Biochemist: The site is a greasy patch of helix surface with arginines along its rim. How does a binder cover the hydrocarbon while keeping those charges satisfied? The target is an Hpt sensor hybrid histidine kinase from Bacteroidota, possibly just one domain of it, and the design is a 75-residue minibinder.

Target: MEIFSIDNIASTTDRWEDKVILIVEDVESNYLFLAATLRRSGASLVWARQGEEAIEMIKSGRKFDLVLMDVQLAGMDGYEVTSKIKELRPDLPIVAQTAYAMLGEKEKSYNAGCDDYLAKPIRPSLLIQTISKYL

Starting binder: NKKEKKVKKVSKEIREDLEALGLDKEPKSKEELSIMEKIGDKVLESYRDEPDAVKIVKKEWEKKIKKDKKRLEKQ

Co-folded model of the target and the binder:
Amino acid sequence: MEIFSIDNIASTTDRWEDKVILIVEDVESNYLFLAATLRRSGASLVWARQGEEAIEMIKSGRKFDLVLMDVQLAGMDGYEVTSKIKELRPDLPIVAQTAYAMLGEKEKSYNAGCDDYLAKPIRPSLLIQTISKYL
Amino acid sequence: NKKEKKVKKVSKEIREDLEALGLDKEPKSKEELSIMEKIGDKVLESYRDEPDAVKIVKKEWEKKIKKDKKRLEKQ
């Protein structure tokens, strides 16, 4: 896949080469944005379009080092999905993507088991900065 | 002048994000261009709290997309 090759990226991109990030996101353009932001990091990306799909992948025993969870999934409560993943993998870091900083969203994320959160819209540099704390 | 300095700084940040995501490159196909346009629009949206900077960079971005479209339509 050479769609987004960038000159001179080997010097800046190898820090997460052995890491696997599960992205739970039901909107393709949001996934593409996240994938593009993370491509230079070296991380392997796995896309789950639905909460049930994400839970199934976690149950399968696949290696994951971090979950990026869009809590506003169509037809599902992303916080409920988060709670189930944490029951199965308590030590797996989960970073929530939430609607713009509404009252109670931080508290909801924490109560569901999220390790951190990002309020949309998310700048590429802030995404990298935030998840680097857990990888 | 403080306001003008901030707009220049944020505009640079937006351009750096576009470049970091590979959006300064020439797409090799219409499919790749479509993907790049979607991602670039998301980068600009992520700076919506800085409308003066977005206005500047969005104009540059739209010009690049238009140029790329015309080039791909030739071959």
């Amino acid at each position: 896949m050479e769609i987004f090759s960038i000159d001179n990226i080997a010097s800046t991109t190898d820090r997460w080469e052995d890491k696997v990030i599960l992205i739970v996101e039901d909107v393709e353009s949001n996934y593409l944005f996240l994938a593009a932001t993370l491509r230079r990091s070296g991380a392997s990306l796995v896309w789950a379009r639905q909460g049930e799909e994400a839970i199934e992948m976690i149950k399968s025993g696949r290696k994951f080092d971090l979950v990026l969870m869009d809590v506003q999934l169509a037809g599902m409560d992303g916080y409920e999905v988060t709670s189930k993943i944490k029951e199965l993998r308590p030590d797996l870091p989960i970073v929530a993507q939430t609607a713009y900083a509404m009252l109670g969203e931080k508290e909801k994320s924490y109560n569901a088991g999220c390790d951190d959160y990002l309020a949309k819209p998310i700048r590429p540099s802030l995404l990298i900065q935030t998840i680097s704390k857990y990888l | 002048n403080k306001k003008e300095k901030k707009v220049k700084k944020v505009s640079k940040e937006i351009r750096e994000d576009l470049e970091a995501l590979g959006l300064d490159k020439e797409p090799k196909s219409k499919e790749e261009l479509s993907i790049m346009e979607k991602i670039g629009d998301k980068v600009l949206e992520s700076y919506r709290d800085e409308p003066d900077a977005v206005k500047i960079v969005k104009k540059e971005w739209e010009k690049k997309i238009k140029k790329d479209k015309k080039r791909l339509e030739k071959q």

Structural biologist: Every structure and binding change here is a computer prediction, not an observation. At the start, binder L21 in helix 1 and I39, K42 and V43 in helix 2 cover the patch around target F33 and A36. Binder S46, Y47 and D49 gather at target R123. Each mutant is compared with the baseline, the best design so far.

Biochemist: What's E50Y likely to do to binding?

Structural biologist: Likely diminish it, by a lot. Binder E50 lies in the loop after helix 2 and only grazes target R123. With tyrosine there, no reliable bound arrangement emerges. Losing a negative charge near the arginine may matter, though so faint a contact hardly explains so large a drop.

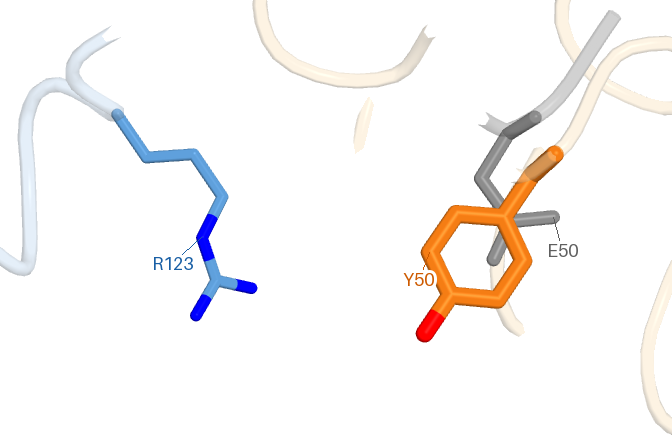
Binder mutation E50Y beside target R123, with the old side chain in gray, the new one in orange and target residues in blue. Dashes in these pictures mark polar contacts in a single prediction; the text counts only contacts that most of the models share.

Biochemist: Would E50W be considered an affinity-maturing change?

Structural biologist: No, it sharply erodes predicted affinity. The light touch on target R123 again gives way to an uncertain placement of the binder. Aromatic rings can stack against arginine, but neither ring succeeds here. The loop may need the acid, or may simply not tolerate bulk.

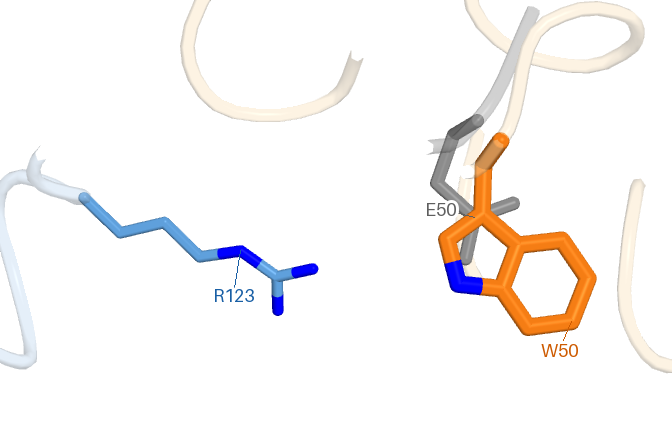
Binder mutation E50W beside target R123.

Biochemist: How would you characterise the impact of D49P on the bound state?

Structural biologist: The modelled bound state is severely destabilised. Binder D49, in the same loop, forms a salt bridge with target R123, and the proline mutant has no dependable docking position. Proline removes the charge and also restricts the backbone, so either could be responsible.

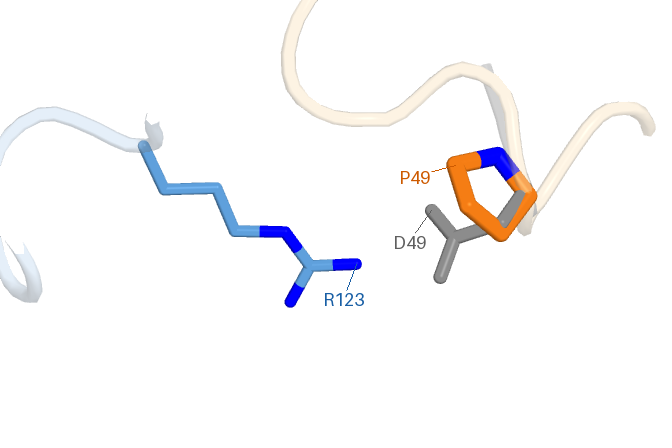
Binder mutation D49P near target R123, with the mutant laid onto the earlier design's pose.

Biochemist: Is the K25E mutant going to bind the target worse?

Structural biologist: No, better, according to the prediction. Binder K25, in the loop following helix 1, has no lasting contact with the target, whereas glutamate forms a salt bridge with target R39. The gain could come from that pairing or from removing a positive charge near an arginine. K25E joins the baseline.

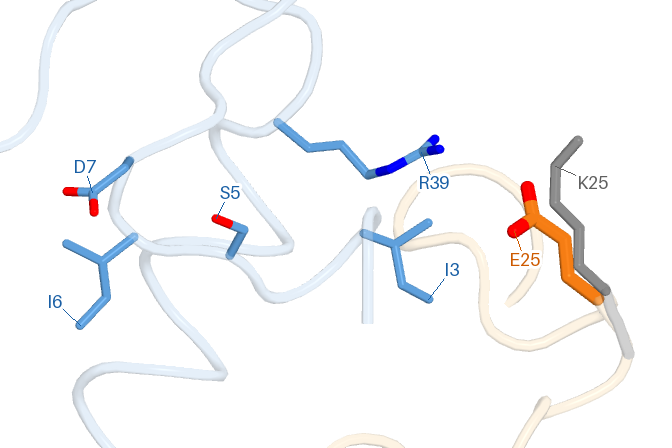
Binder mutation K25E with target I3, S5, I6, D7 and R39.

Biochemist: Would K42A/S46I hurt how this binder sticks to the target?

Structural biologist: Yes, it's predicted to hurt badly. Both positions are in helix 2. Binder K42 lies against target S29, N30 and F33 and hydrogen-bonds to N30, while alanine reaches only S29. Binder S46 meets target P121 and R123, with a backbone hydrogen bond to the arginine. Isoleucine touches F33 and P121 instead.

The interface also shifts. Binder I39 loses target F33, Y47 loses R123 and R48 loses P121. New contacts, from binder D17 to target R123 and from K38 to L32, apparently don't compensate. The lost hydrogen bonds are a plausible cause, but I can't assign the damage to one mutation.

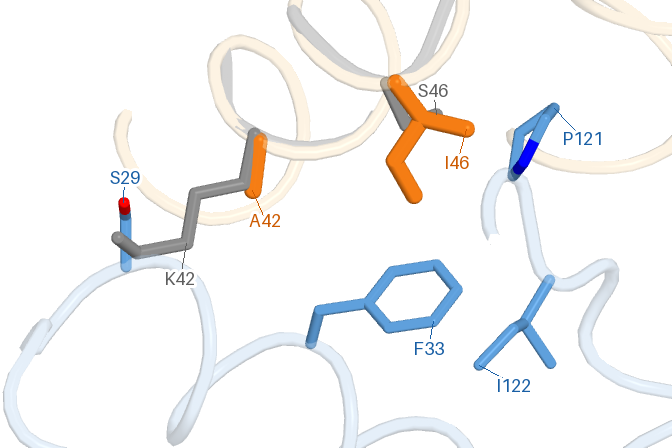
Binder mutations K42A/S46I with target S29, F33, P121 and I122, with the old binder laid onto the new pose.

Biochemist: Rate I35Q as positive, negative, or null for affinity.

Structural biologist: Positive, most likely. Binder I35, in helix 2, touches target M1, F4 and L32. Glutamine keeps only L32, and binder A20 now meets target I9. Giving up hydrophobic contacts doesn't obviously explain a gain. Perhaps a flexible polar side chain at this edge lets the binder settle better. I35Q is carried forward.

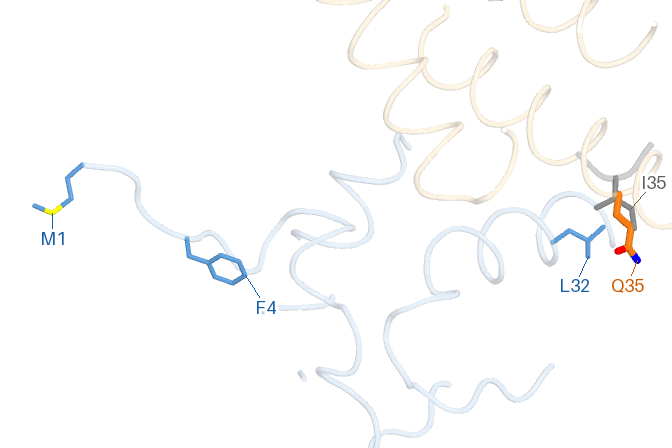
Binder mutation I35Q with target M1, F4 and L32.

Biochemist: What's L21F likely to do to binding?

Structural biologist: Likely weaken it severely. Binder L21 nestles among target F33, A36, T37 and P124, at the centre of the site. With phenylalanine, the binder has no convincing placement. Both residues are hydrophobic, so I infer that the hollow suits leucine's size and shape and can't accommodate a rigid ring.

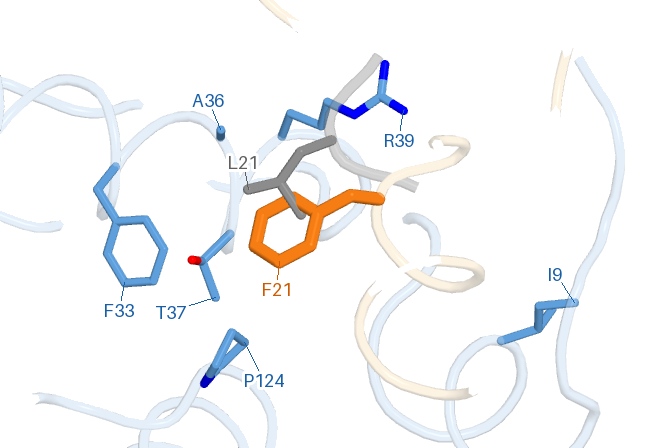
Binder mutation L21F with target I9, F33, A36, T37, R39 and P124.

Biochemist: Does G40A/R48Q count as an affinity-maturing change?

Structural biologist: Yes, it matures affinity in the model. Binder position 40, in helix 2, makes no persistent target contact as either glycine or alanine. Binder R48, in the following loop, rests against target Y100 and P121, while glutamine just brushes P121.

The contacts don't account for the improvement. Alanine may steady the helix, and glutamine removes a positive charge near a basic stretch of the target. Neither is tested alone, and both enter the baseline.

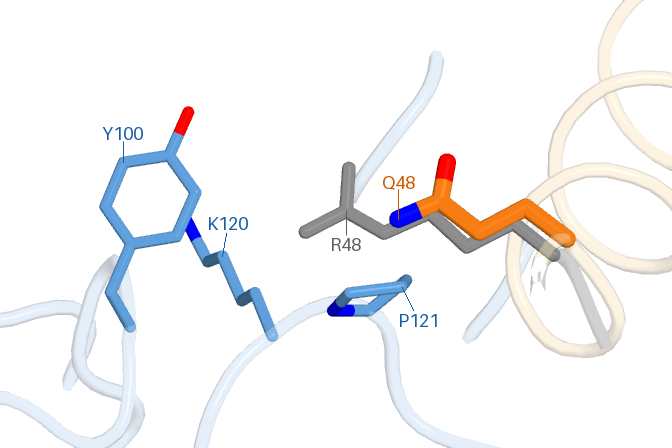
Binder mutation R48Q with target Y100, K120 and P121.

Biochemist: What impact does E25L have on the bound state?

Structural biologist: The bound state is predicted to be destabilised. The salt bridge from binder E25 to target R39 disappears, and leucine finds no stable contact in its place. A greasy side chain presumably has little to offer beside this charged rim. The baseline keeps its glutamate.

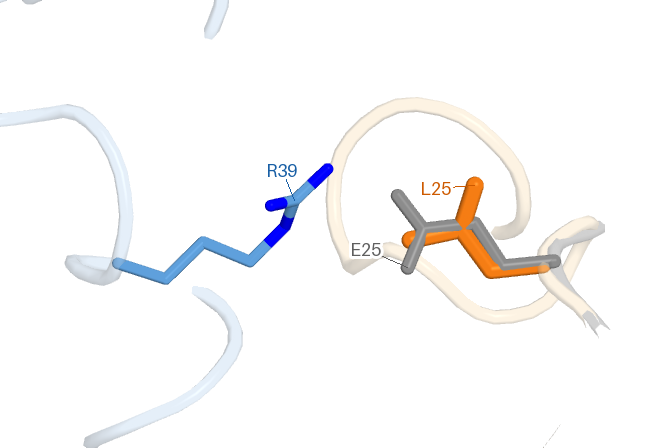
Binder mutation E25L beside target R39.

Biochemist: Is the Q35F mutant going to bind worse?

Structural biologist: Yes, much worse, in the computed comparison. Binder Q35 leans on target L32, but phenylalanine goes to I3 and F4 instead. Binder A20 loses target I9, L21 loses F33, and K38 loses its salt bridge with E28. Meanwhile binder E13 pairs with target R123, and D17 hydrogen-bonds to the backbone of S125.

My reading is that the ring draws the binder away from its central fit. Isoleucine also reaches target F4 and also trails glutamine, so hydrophobic contact in that direction seems unhelpful.

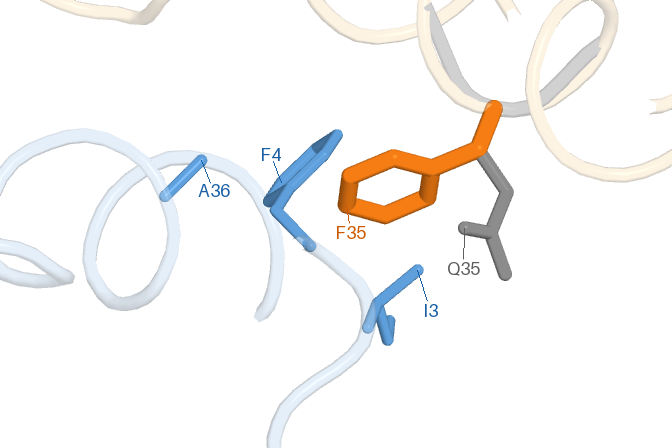
Binder mutation Q35F with target I3, F4 and A36, with the old binder laid onto the new pose.

Biochemist: Would L21E/K42E hurt the binder's hold on the target?

Structural biologist: Yes, a heavy loss is expected. In the baseline, binder L21 fills the hollow by target F33, and K42 lies across that ring while hydrogen-bonding to target N30. The double mutant yields no trustworthy complex. Burying a carboxylate at 21 should be costly, and glutamate at 42 can't donate a hydrogen bond as lysine does. Their separate effects remain unknown.

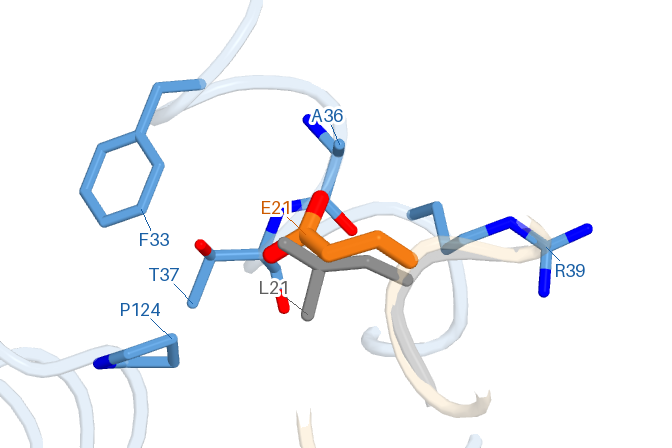
Binder mutation L21E with target F33, A36, T37, R39 and P124, with the mutant laid onto the earlier design's pose.

Biochemist: How do you rate Y47A for affinity: positive, negative, or null?

Structural biologist: Strongly negative, most likely. Binder Y47, at the end of helix 2, lies against target R123, and alanine makes no sustained contact. In helix 1, binder E13 now touches that arginine, and E16 and D17 form salt bridges with it. However, binder A20 loses target I9, I39 loses A36 and E45 loses P121.

The tyrosine may hold the arginine in an arrangement that suits the rest of the interface. New salt bridges don't appear to replace it.

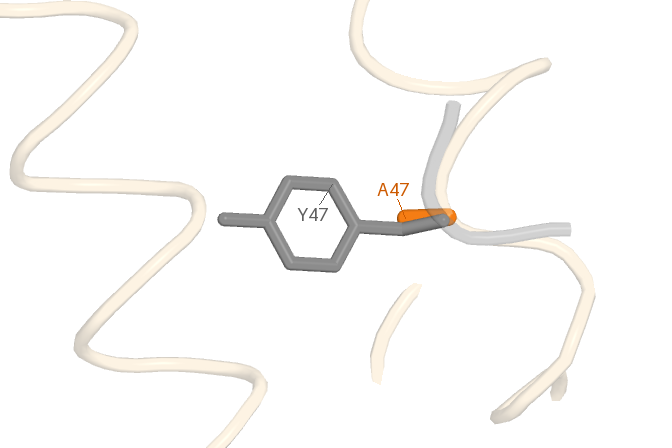
Binder mutation Y47A, with the old binder laid onto the new pose and no target residue near enough to draw.

Biochemist: What's E19Y/L21Y likely to do to binding?

Structural biologist: Likely reduce it drastically. In helix 1, binder E19 has no regular partner on the target, while L21 meets F33, A36, T37 and P124. With both tyrosines, the binding position is unresolved. Since L21F alone is so damaging, I suspect the ring at 21, though a contribution from E19Y can't be excluded.

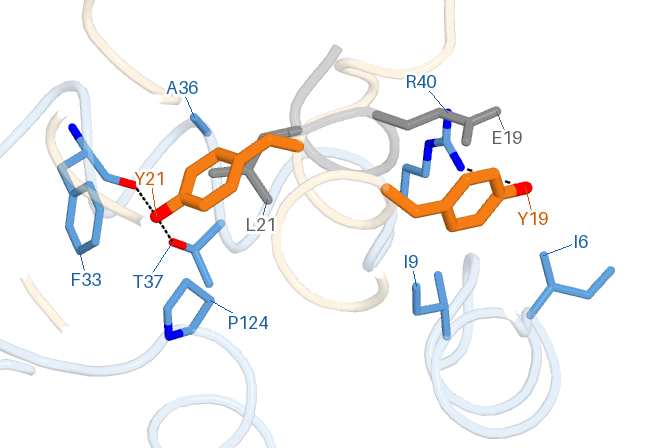
Binder mutations E19Y/L21Y with target I6, I9, F33, A36, T37, R40 and P124.

Biochemist: Would E25Q mature affinity?

Structural biologist: No, predicted affinity stays about flat. The binder's salt bridge with target R39 fades to a glancing contact, and binder S46 picks up target I122. So the bridge itself seems dispensable. With lysine and leucine both behind glutamate, position 25 appears to favor a polar residue without positive charge. The baseline is unchanged.

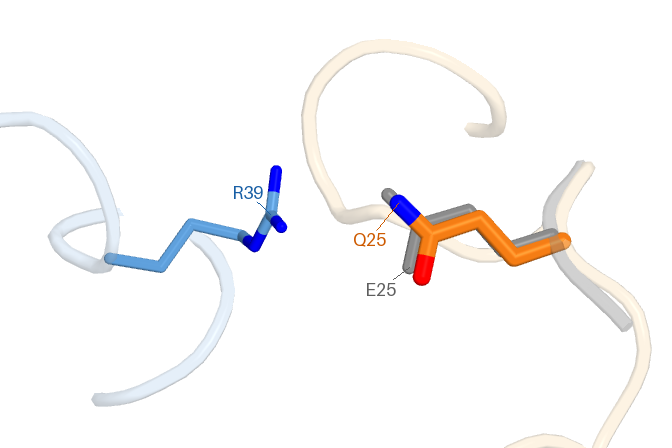
Binder mutation E25Q beside target R39.

Biochemist: How would you describe the effect of E25D on the bound state?

Structural biologist: The computed bound state is essentially unaltered. Aspartate is shorter than glutamate by a methylene, yet it keeps the salt bridge with target R39. The binder loop and the long arginine can probably absorb the difference. E25 stays.

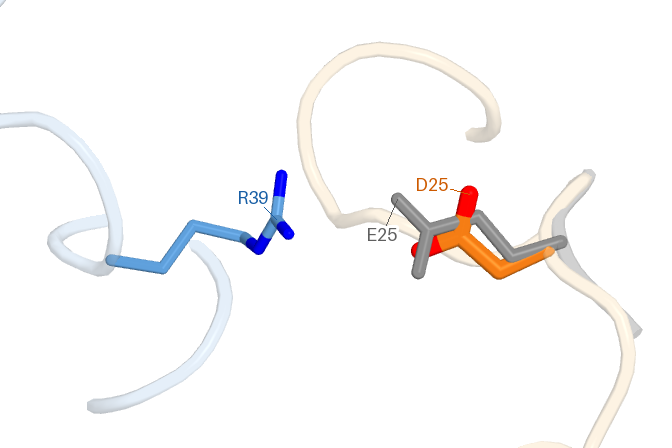
Binder mutation E25D beside target R39.

Biochemist: Will the A20E mutant bind the target worse?

Structural biologist: No, about equally, by the prediction. Binder A20, in helix 1, touches target I9. The glutamate mutant trades that for a backbone hydrogen bond with target R39. A small hydrophobic contact and a polar one may be worth about the same here, and alanine is retained.

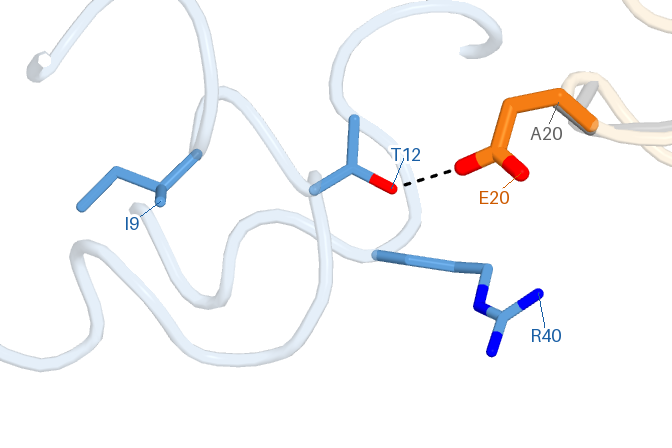
Binder mutation A20E with target I9, T12 and R40.

Biochemist: Which design comes out best overall?

Structural biologist: The one carrying K25E/I35Q/G40A/R48Q. It is predicted to bind far better than the start, and its interface is modelled with confidence.

Final binder: NKKEKKVKKVSKEIREDLEALGLDEEPKSKEELSQMEKIADKVLESYQDEPDAVKIVKKEWEKKIKKDKKRLEKQ

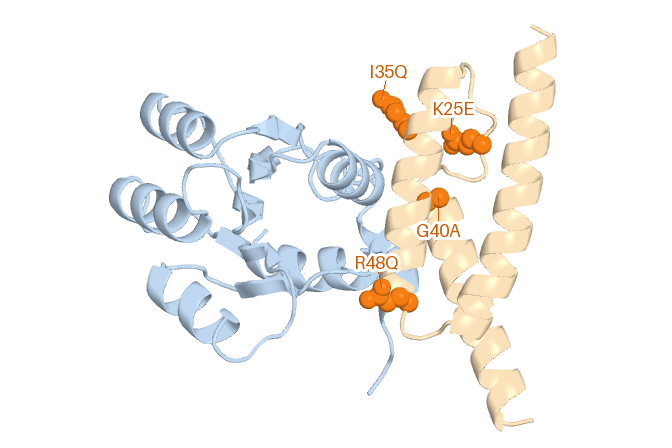
The whole final complex, with the target in pale blue, the binder in pale orange and side chains that differ from the start as orange spheres.

Biochemist: So what does this target want from a binder?

Structural biologist: The predictions favor a snug hydrophobic centre with polar edges. Binder L21 fits the hollow formed by target F33, A36, T37 and P124, with I39 and V43 covering the surface around F33. Binder K42 offers a long chain to that ring and a hydrogen bond to target N30. Around target R123, they favor keeping the binder's small S46, aromatic Y47 and acidic D49 and E50, although the evidence for K42 and S46 comes only from double mutants.

At the binder's edges, they favor an acid or glutamine at 25, facing target R39, and glutamine at 35, beside target L32. Alanine at 40 and glutamine at 48 are supported as a pair, and position 20 accepts alanine or glutamate. They argue against rings at 21, 35 and 50, a buried charge at 21, lysine or leucine at 25, proline at 49, and trimming Y47 to alanine.